# A helical minibinder for a DUF1508 domain-containing protein

An arginine on a loop is the most distinctive residue of this site on a bacterial DUF1508 domain-containing protein. Around it lie prolines, valines and an isoleucine, along with an asparagine and a glutamate. The binder is a 68-residue miniprotein that meets this surface with two helices. All structures and binding effects described here are computed, and none has been measured.

Target sequence: MAKFVVKKTSTGFKFDLKAGNGETIATSEVYSTEKSCLNGVESVKVNAPIANYEDLTEEPVKPAVNPKFEMYEDKAGEFRFRLKARNGEIIATSEGYKAKASCLNGIESVRKNAPVATMESVL

Starting binder: EISFEEATRRFAEPFNPLSYRLVELLEKRRRGRASEGDEAEIAALNRALDRLEGDIREYVRGYARSQQ

A model of the two together, with the target as the first chain:
């Protein structure tokens, strides 16, 4: 069963979204308060299923409006996605994927799992 | 009785045109060319988008409950 894991860090609070197999498929930025972190979880649940998709690796890029998943290539040449809320805030990011298809699967995993994921606190 | 995927697509249908219009007006404002009418439209679009986001939130919460 997929779950959000909310944890405290040295500088604040963050969450991971874990798939049923335990794999982390998305993570948050560090929030200054627990409340803002929990609001971020809700934001991912609401935005992931309806977000548009923009592939920043295409040339020319086909722009999409927020909320959206943006796919991009990181400095190491791996593919990553980030989910942006309506206001442009990045509310979730992925690890690097070696193949674009794997990154696309990660995006779809977030869309399907976030709305129904349970909440686990390790605070 | 429509699928979760079909329902979320239907939420995006009215949302995206309003978002595109808002982006257009915000760019006009950034260039210093927004009229008072443009500012009023920006405010109205933000209110409409806030309402739609609330509707989406309620739908997603209801769907999540149905899966438990």
């Amino acid at each position: 069963m997929a779950k959000f894991v909310v944890k405290k860090t040295s500088t604040g609070f963050k969450f991971d979204l874990k798939a049923g197999n335990g794999e982390t498929i998305a993570t948050s930025e560090v929030y200054s308060t627990e409340k803002s972190c929990l609001n971020g979880v809700e934001s991912v649940k609401v935005n992931a299923p309806i977000a548009n998709y923009e592939d920043l690796t295409e040339e020319p890029v086909k722009p999409a409006v927020n909320p959206k998943f943006e796919m991009y290539e990181d400095k190491a040449g791996e593919f990553r996605f980030r989910l942006k809320a309506r206001n442009g805030e990045i509310i979730a990011t992925s690890e690097g994927y070696k193949a674009k298809a794997s990154c696309l699967n990660g995006i779809e995993s977030v869309r399907k799992n976030a709305p129904v994921a349970t909440m686990e606190s390790v605070l | 009785e429509i699928s979760f995927e079909e329902a979320t697509r239907r939420f995006a249908e009215p949302f995206n045109p309003l978002s595109y219009r808002l982006v257009e007006l915000l760019e006009k404002r950034r260039r210093g060319r927004a009229s008072e009418g443009d500012e009023a439209e920006i405010a109205a679009l933000n209110r409409a988008l806030d309402r739609l986001e609330g509707d989406i939130r309620e739908y997603v919460r209801g769907y999540a409950r149905s899966q438990q």

Every mutation is in the binder. Each variant is compared with the working design, the best one found up to that point, which is initially the starting binder.

## The patch around target Glu42 and Val46

The first variant combines Y20R, R57V and A64V, and predicted affinity falls sharply. In the starting binder, Tyr20 rests against target Val65, while Arg57 forms a salt bridge with target Glu42 and lies across Val46. Ala64 only grazes target Pro115 and Val116. The variant has no reliable pose. Valine cannot replace the salt bridge, and arginine brings charge to a nonpolar contact, so either could contribute.

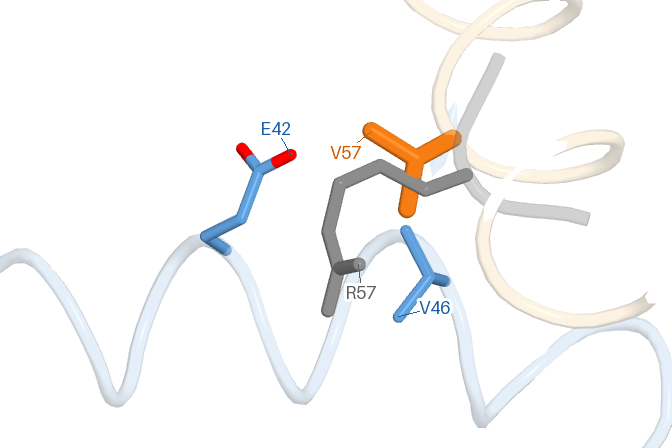
R57V near target Glu42 and Val46, with the old side chain in gray, the new one in orange and target residues in blue. Only one of the repeated predictions is pictured each time, with dashes for its possible hydrogen bonds; the discussion ignores those that don't recur across predictions.

With F15M, L49V and R57G together, predicted affinity falls. Binder Phe15 normally contacts target Pro67 and Arg86, and Leu49 also leans on Arg86. The model cannot place this variant with confidence. Glycine removes the side chain that pairs with Glu42 and tends to destabilize helices, but its effect cannot be separated from those of the other mutations.

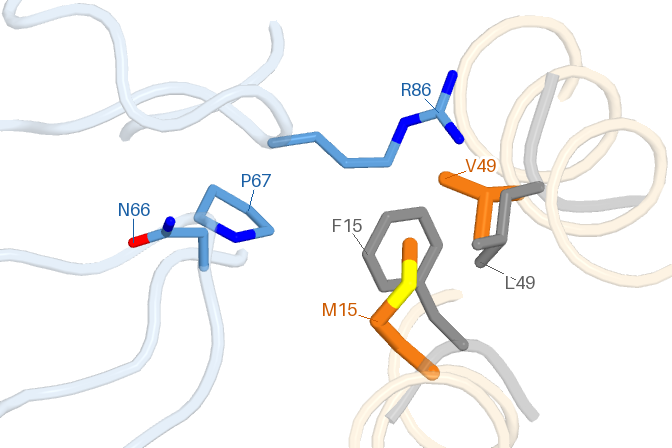
F15M and L49V near target Asn66, Pro67 and Arg86, with the variant laid onto the earlier pose.

R57W alone also lowers predicted affinity. Tryptophan offers ample nonpolar surface for target Val46 but no positive charge for Glu42, and the pose becomes uncertain. Arginine probably suits this position because it serves both neighbors, one with its hydrocarbon stem and the other with its charged tip.

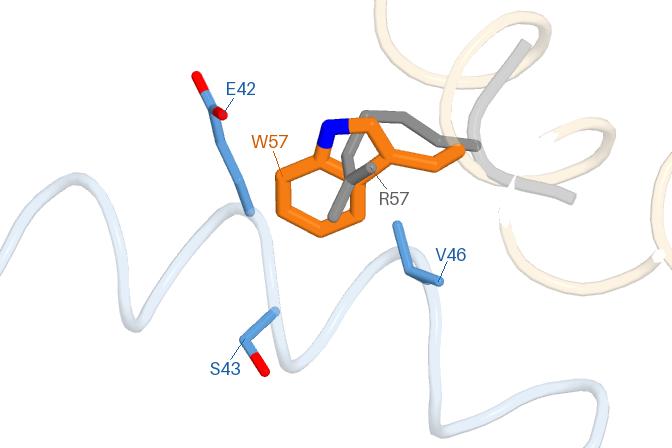
R57W near target Glu42, Ser43 and Val46.

## Helix 1 along the target's loops

Predicted affinity falls steeply with S19D. Binder Ser19 sits against target Val65, and no dependable pose emerges with aspartate in its place. A carboxylate is costly to strip of water, so pressing one against a valine is a plausible cause.

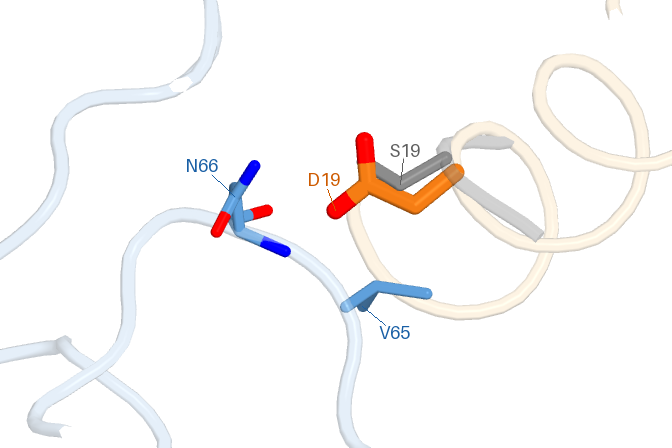
S19D near target Val65 and Asn66, with the variant laid onto the earlier pose.

The next variant carries T8K, and its predicted affinity falls. Binder Thr8 fits against target Pro49 and Ile50, whereas the lysine variant cannot be positioned reliably. This nonpolar loop probably accommodates a compact side chain more easily than a long, charged one.

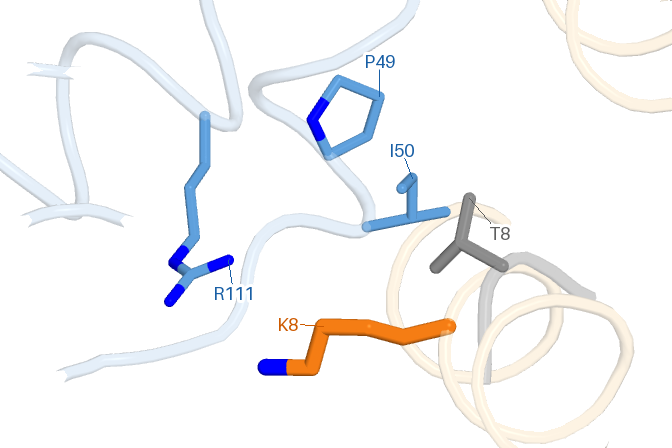
T8K near target Pro49, Ile50 and Arg111.

When N16Q is paired with E36A, predicted affinity rises sharply. Binder Asn16 had a hydrogen bond to target Asn52, but Gln16 has no stable partner, and position 36 makes no lasting target contact before or after. The binder shifts: Ser19 takes over the bond to Asn52, Phe15 reaches target Ile50, and Leu22 replaces Ser19 and Tyr20 against target Val65. Thr8 loses its contact with Ile50.

The gain may come from this new seating, or from alanine stabilizing helix 2, and neither mutation can be credited alone. Both enter the working design.

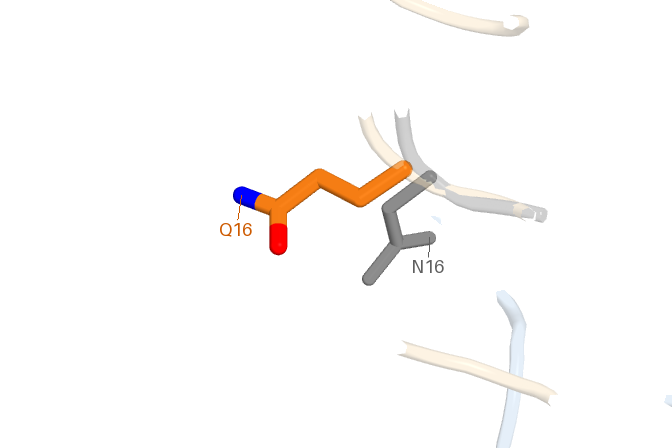
N16Q, with the old binder laid onto the new pose and no target residue close enough to be drawn.

On this new background, L26E brings a fall in predicted affinity. Leucine and glutamate alike only brush target Val65, but nearby contacts disappear: binder Leu22 leaves Val65, Val23 leaves target Ala64, and Glu27 leaves target Pro63. A new contact between binder Glu53 and target Val46 does not compensate. Leu26 may help hold this stretch of helix against the loop.

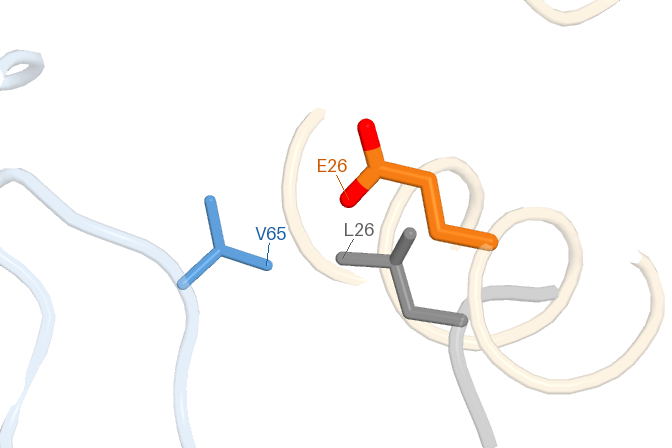
L26E beside target Val65.

Combining A12D, E27D and E53N makes predicted affinity fall a long way. In the working design, Ala12 nestles against target Ile50 and Glu27 against Pro63, while Glu53 lightly touches Val46, Asn47 and Arg86. The variant's placement is unresolved. Aspartate at position 12 would bring charge to a nonpolar spot, and all three replacements favor helices less than the originals, so several causes are possible.

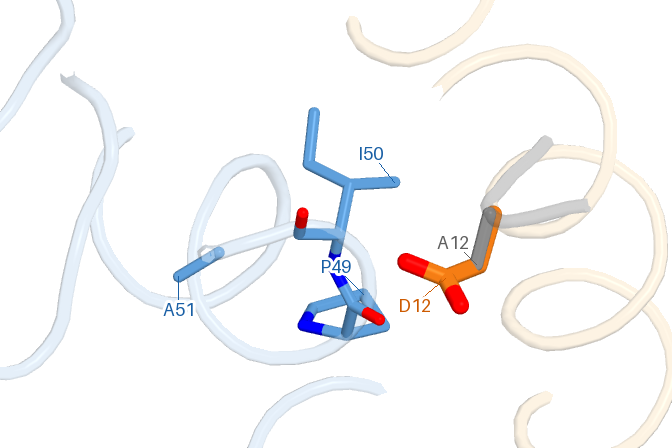
A12D near target Pro49, Ile50 and Ala51, with the variant laid onto the earlier pose.

A large fall in predicted affinity follows F4E, A7K and S19W. In the shifted pose, binder Phe4 lies along target Arg111 and Lys112, Ala7 meets Pro49, and Ser19 bonds to Asn52. No trustworthy pose is found for the variant. Glutamate might seem a match for the basic pair, but it gives up a broad aromatic surface, while the other mutations crowd positions held by small residues. Their separate effects are unknown.

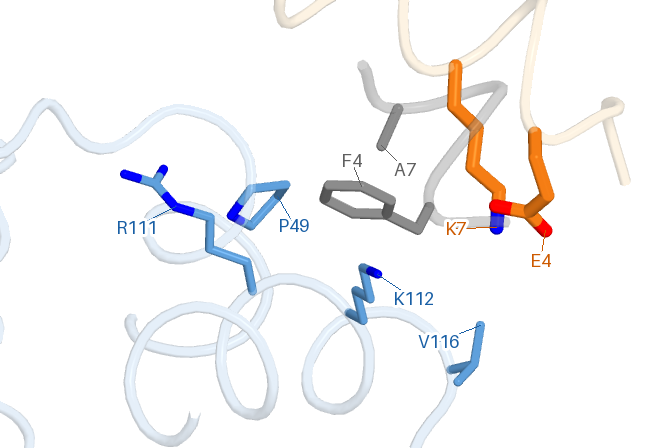
F4E and A7K near target Pro49, Arg111, Lys112 and Val116, with the variant laid onto the earlier pose.

## Helix 2 and the loop bearing target Arg86

The variant with L49W, E53S and Y63L shows a steep fall in predicted affinity. Binder Leu49 lies against target Arg86, Glu53 is just within reach of it, and Tyr63 skims target Pro115. The altered binder has no well-defined pose. Tryptophan may be too bulky beside the arginine, and serine removes a nearby negative charge, though neither change is tested alone.

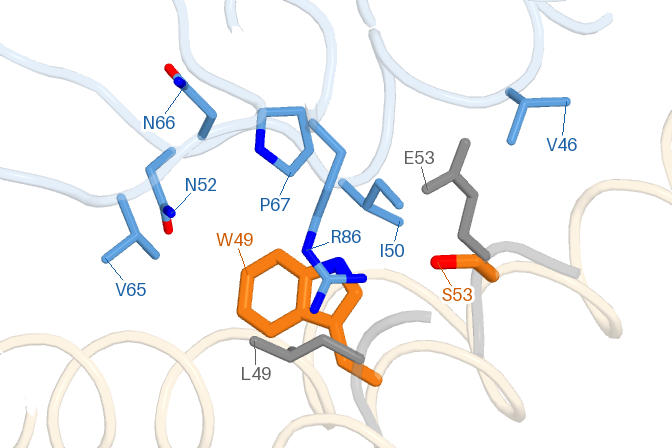
L49W and E53S amid target Val46, Ile50, Asn52, Val65, Asn66, Pro67 and Arg86.

Predicted affinity again falls heavily with E53D and Y63E. Both original residues touch the target only lightly, so their contacts hardly explain why the pose becomes unreliable. Aspartate keeps the charge at position 53 but shortens its reach, and glutamate at position 63 puts a charge near target Pro115. Either might matter.

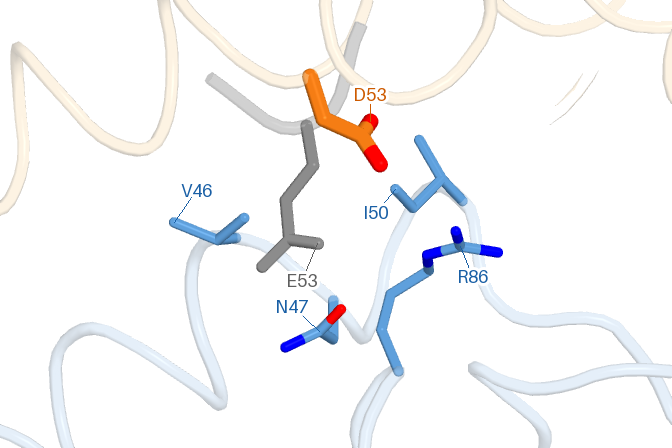
E53D near target Val46, Asn47, Ile50 and Arg86, with the variant laid onto the earlier pose.

S19A and D50G together cause a large fall in predicted affinity. These mutations remove the hydroxyl that bonds to target Asn52 and the carboxylate that forms a salt bridge with target Arg86. The model no longer settles on a convincing complex. Losing either polar link could be responsible, as could the flexibility glycine adds to helix 2.

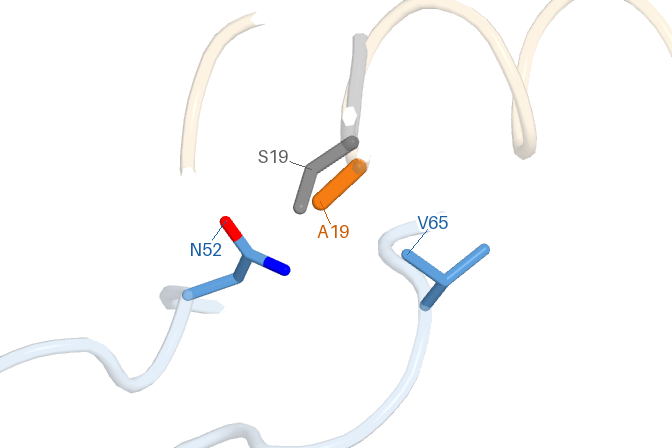
S19A near target Asn52 and Val65, with the variant laid onto the earlier pose.

## Helix 1's margins and the surface around target Ile50

E27D is now made alone, and predicted affinity falls sharply. Binder Glu27 rests against target Pro63, but Asp27 keeps no regular contact. Binder Leu22 and Val23 also lose their hold on target Val65 and Ala64, and a backbone hydrogen bond between binder Asn46 and target Arg86 disappears. Since the charge is unchanged, glutamate's extra length or greater helix preference probably matters. This mutation could also account for much of the loss in the earlier variant containing it.

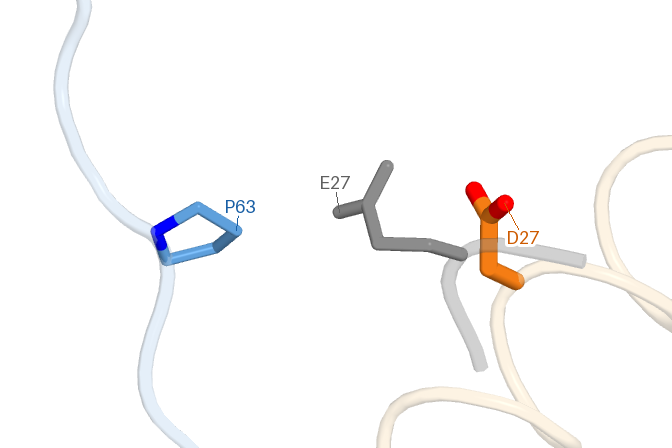
E27D beside target Pro63.

With P17V, predicted affinity rises. Neither proline nor valine makes a persistent target contact here. Next door, binder Gln16 gains a hydrogen bond to the backbone of target Ala51, while Ile56 loses contact with target Val46. Proline lacks a backbone amide hydrogen and can distort a helix, so replacing it may let helix 1 adjust. P17V joins the working design.

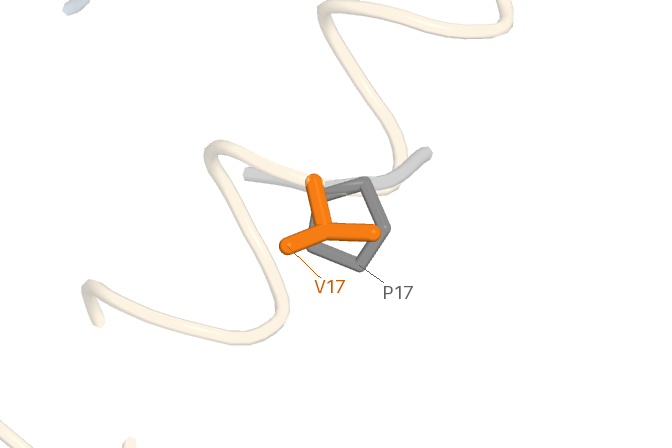
P17V, with no target residue close enough to be drawn.

For Q16N combined with I56W and R57I, the fall in predicted affinity is large. Position 16 trades hydrogen bonds to the backbone of target Ile50 and Ala51 for one to Asn52. Trp56 keeps isoleucine's contacts with target Pro49 and Ile50, and both touches Val46 and bonds to its backbone. Ile57 still meets Val46 but cannot pair with Glu42. Binder Arg61 also leaves Glu42, and Val60 leaves target Lys45.

Loss of the links to Glu42 is a likely cause, consistent with R57W, although the bulk of Trp56 may contribute.

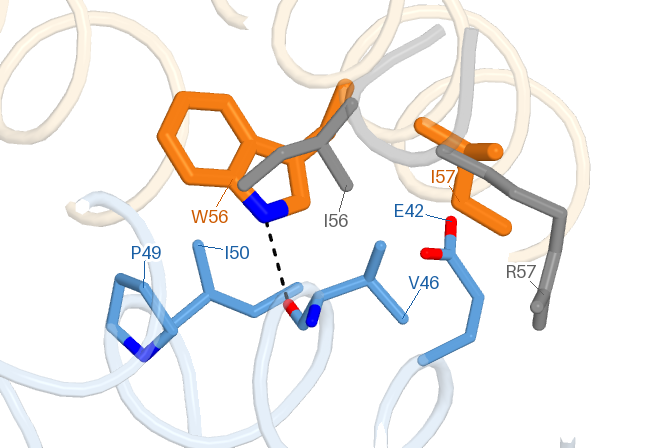
I56W and R57I near target Glu42, Val46, Pro49 and Ile50.

Q16N returns alongside P14R and F15M, and predicted affinity rises. Position 14 has no sustained target contact as either residue. Met15 keeps phenylalanine's contact with target Pro67 but gives up Ile50, and Asn16 exchanges glutamine's backbone bonds for a bond to target Asn52. The binder shifts again, bringing Phe4 onto target Pro49, Thr8 onto Ile50 and Ser19 onto Val65. Ser19 releases Asn52, Leu22 leaves Val65, and Val23 leaves target Pro63.

Removing another proline may help helix 1, but no mutation here is isolated. F15M and Q16N each appeared earlier in a losing combination, which shows how little a group's outcome says about one member. All three mutations are kept.

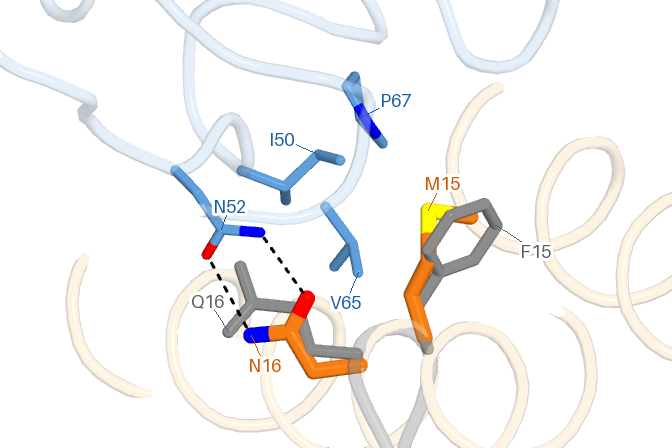
Q16N and F15M near target Ile50, Asn52, Val65 and Pro67, with the old binder laid onto the new pose.

## The complete interface

This last variant is the best design overall, with a confidently modelled interface and predicted affinity far above the starting binder's. It carries P14R, F15M, P17V and E36A, with position 16 restored to asparagine.

Final binder: EISFEEATRRFAERMNVLSYRLVELLEKRRRGRASAGDEAEIAALNRALDRLEGDIREYVRGYARSQQ

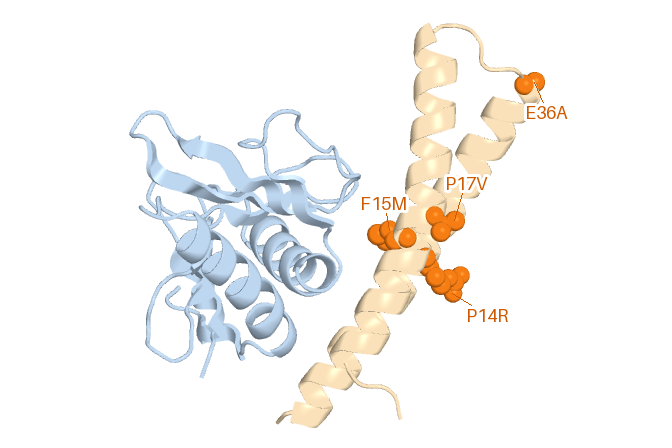
The final complex, with the target in pale blue, the binder in pale orange and side chains that differ from the start as orange spheres.

The final contacts closely resemble the starting ones, and Met15 is the only new residue with a steady target contact. Much of the predicted gain may therefore come from how the binder holds its helices.

The predictions favor complementary charges on helix 2. Binder Asp50 and Glu53 pair with target Arg86, with Leu49 alongside, while Arg57 and Arg61 pair with target Glu42. Nonpolar surface fills out this helix: Ile56 and the stem of Arg57 cover target Val46, Val60 meets Pro115, and Tyr63 and Gln67 lie against Val116.

On helix 1, the favored pattern is an aromatic Phe4 against target Pro49 and Pro115, compact Thr8 and Ala12 at Ile50, and nonpolar Met15 at Pro67. Asn16 supplies an amide for target Asn52, while small Ser19 and aromatic Tyr20 meet Val65.

The predictions argue against lysine at binder position 8, aspartate at 19 and giving up arginine at 57. In the intermediate pose, they also disfavor glutamate at 26 and shortening Glu27 to aspartate. Above all, they favor keeping the charge pairs, keeping new charges away from the target's nonpolar loop residues, and having no proline at binder position 17.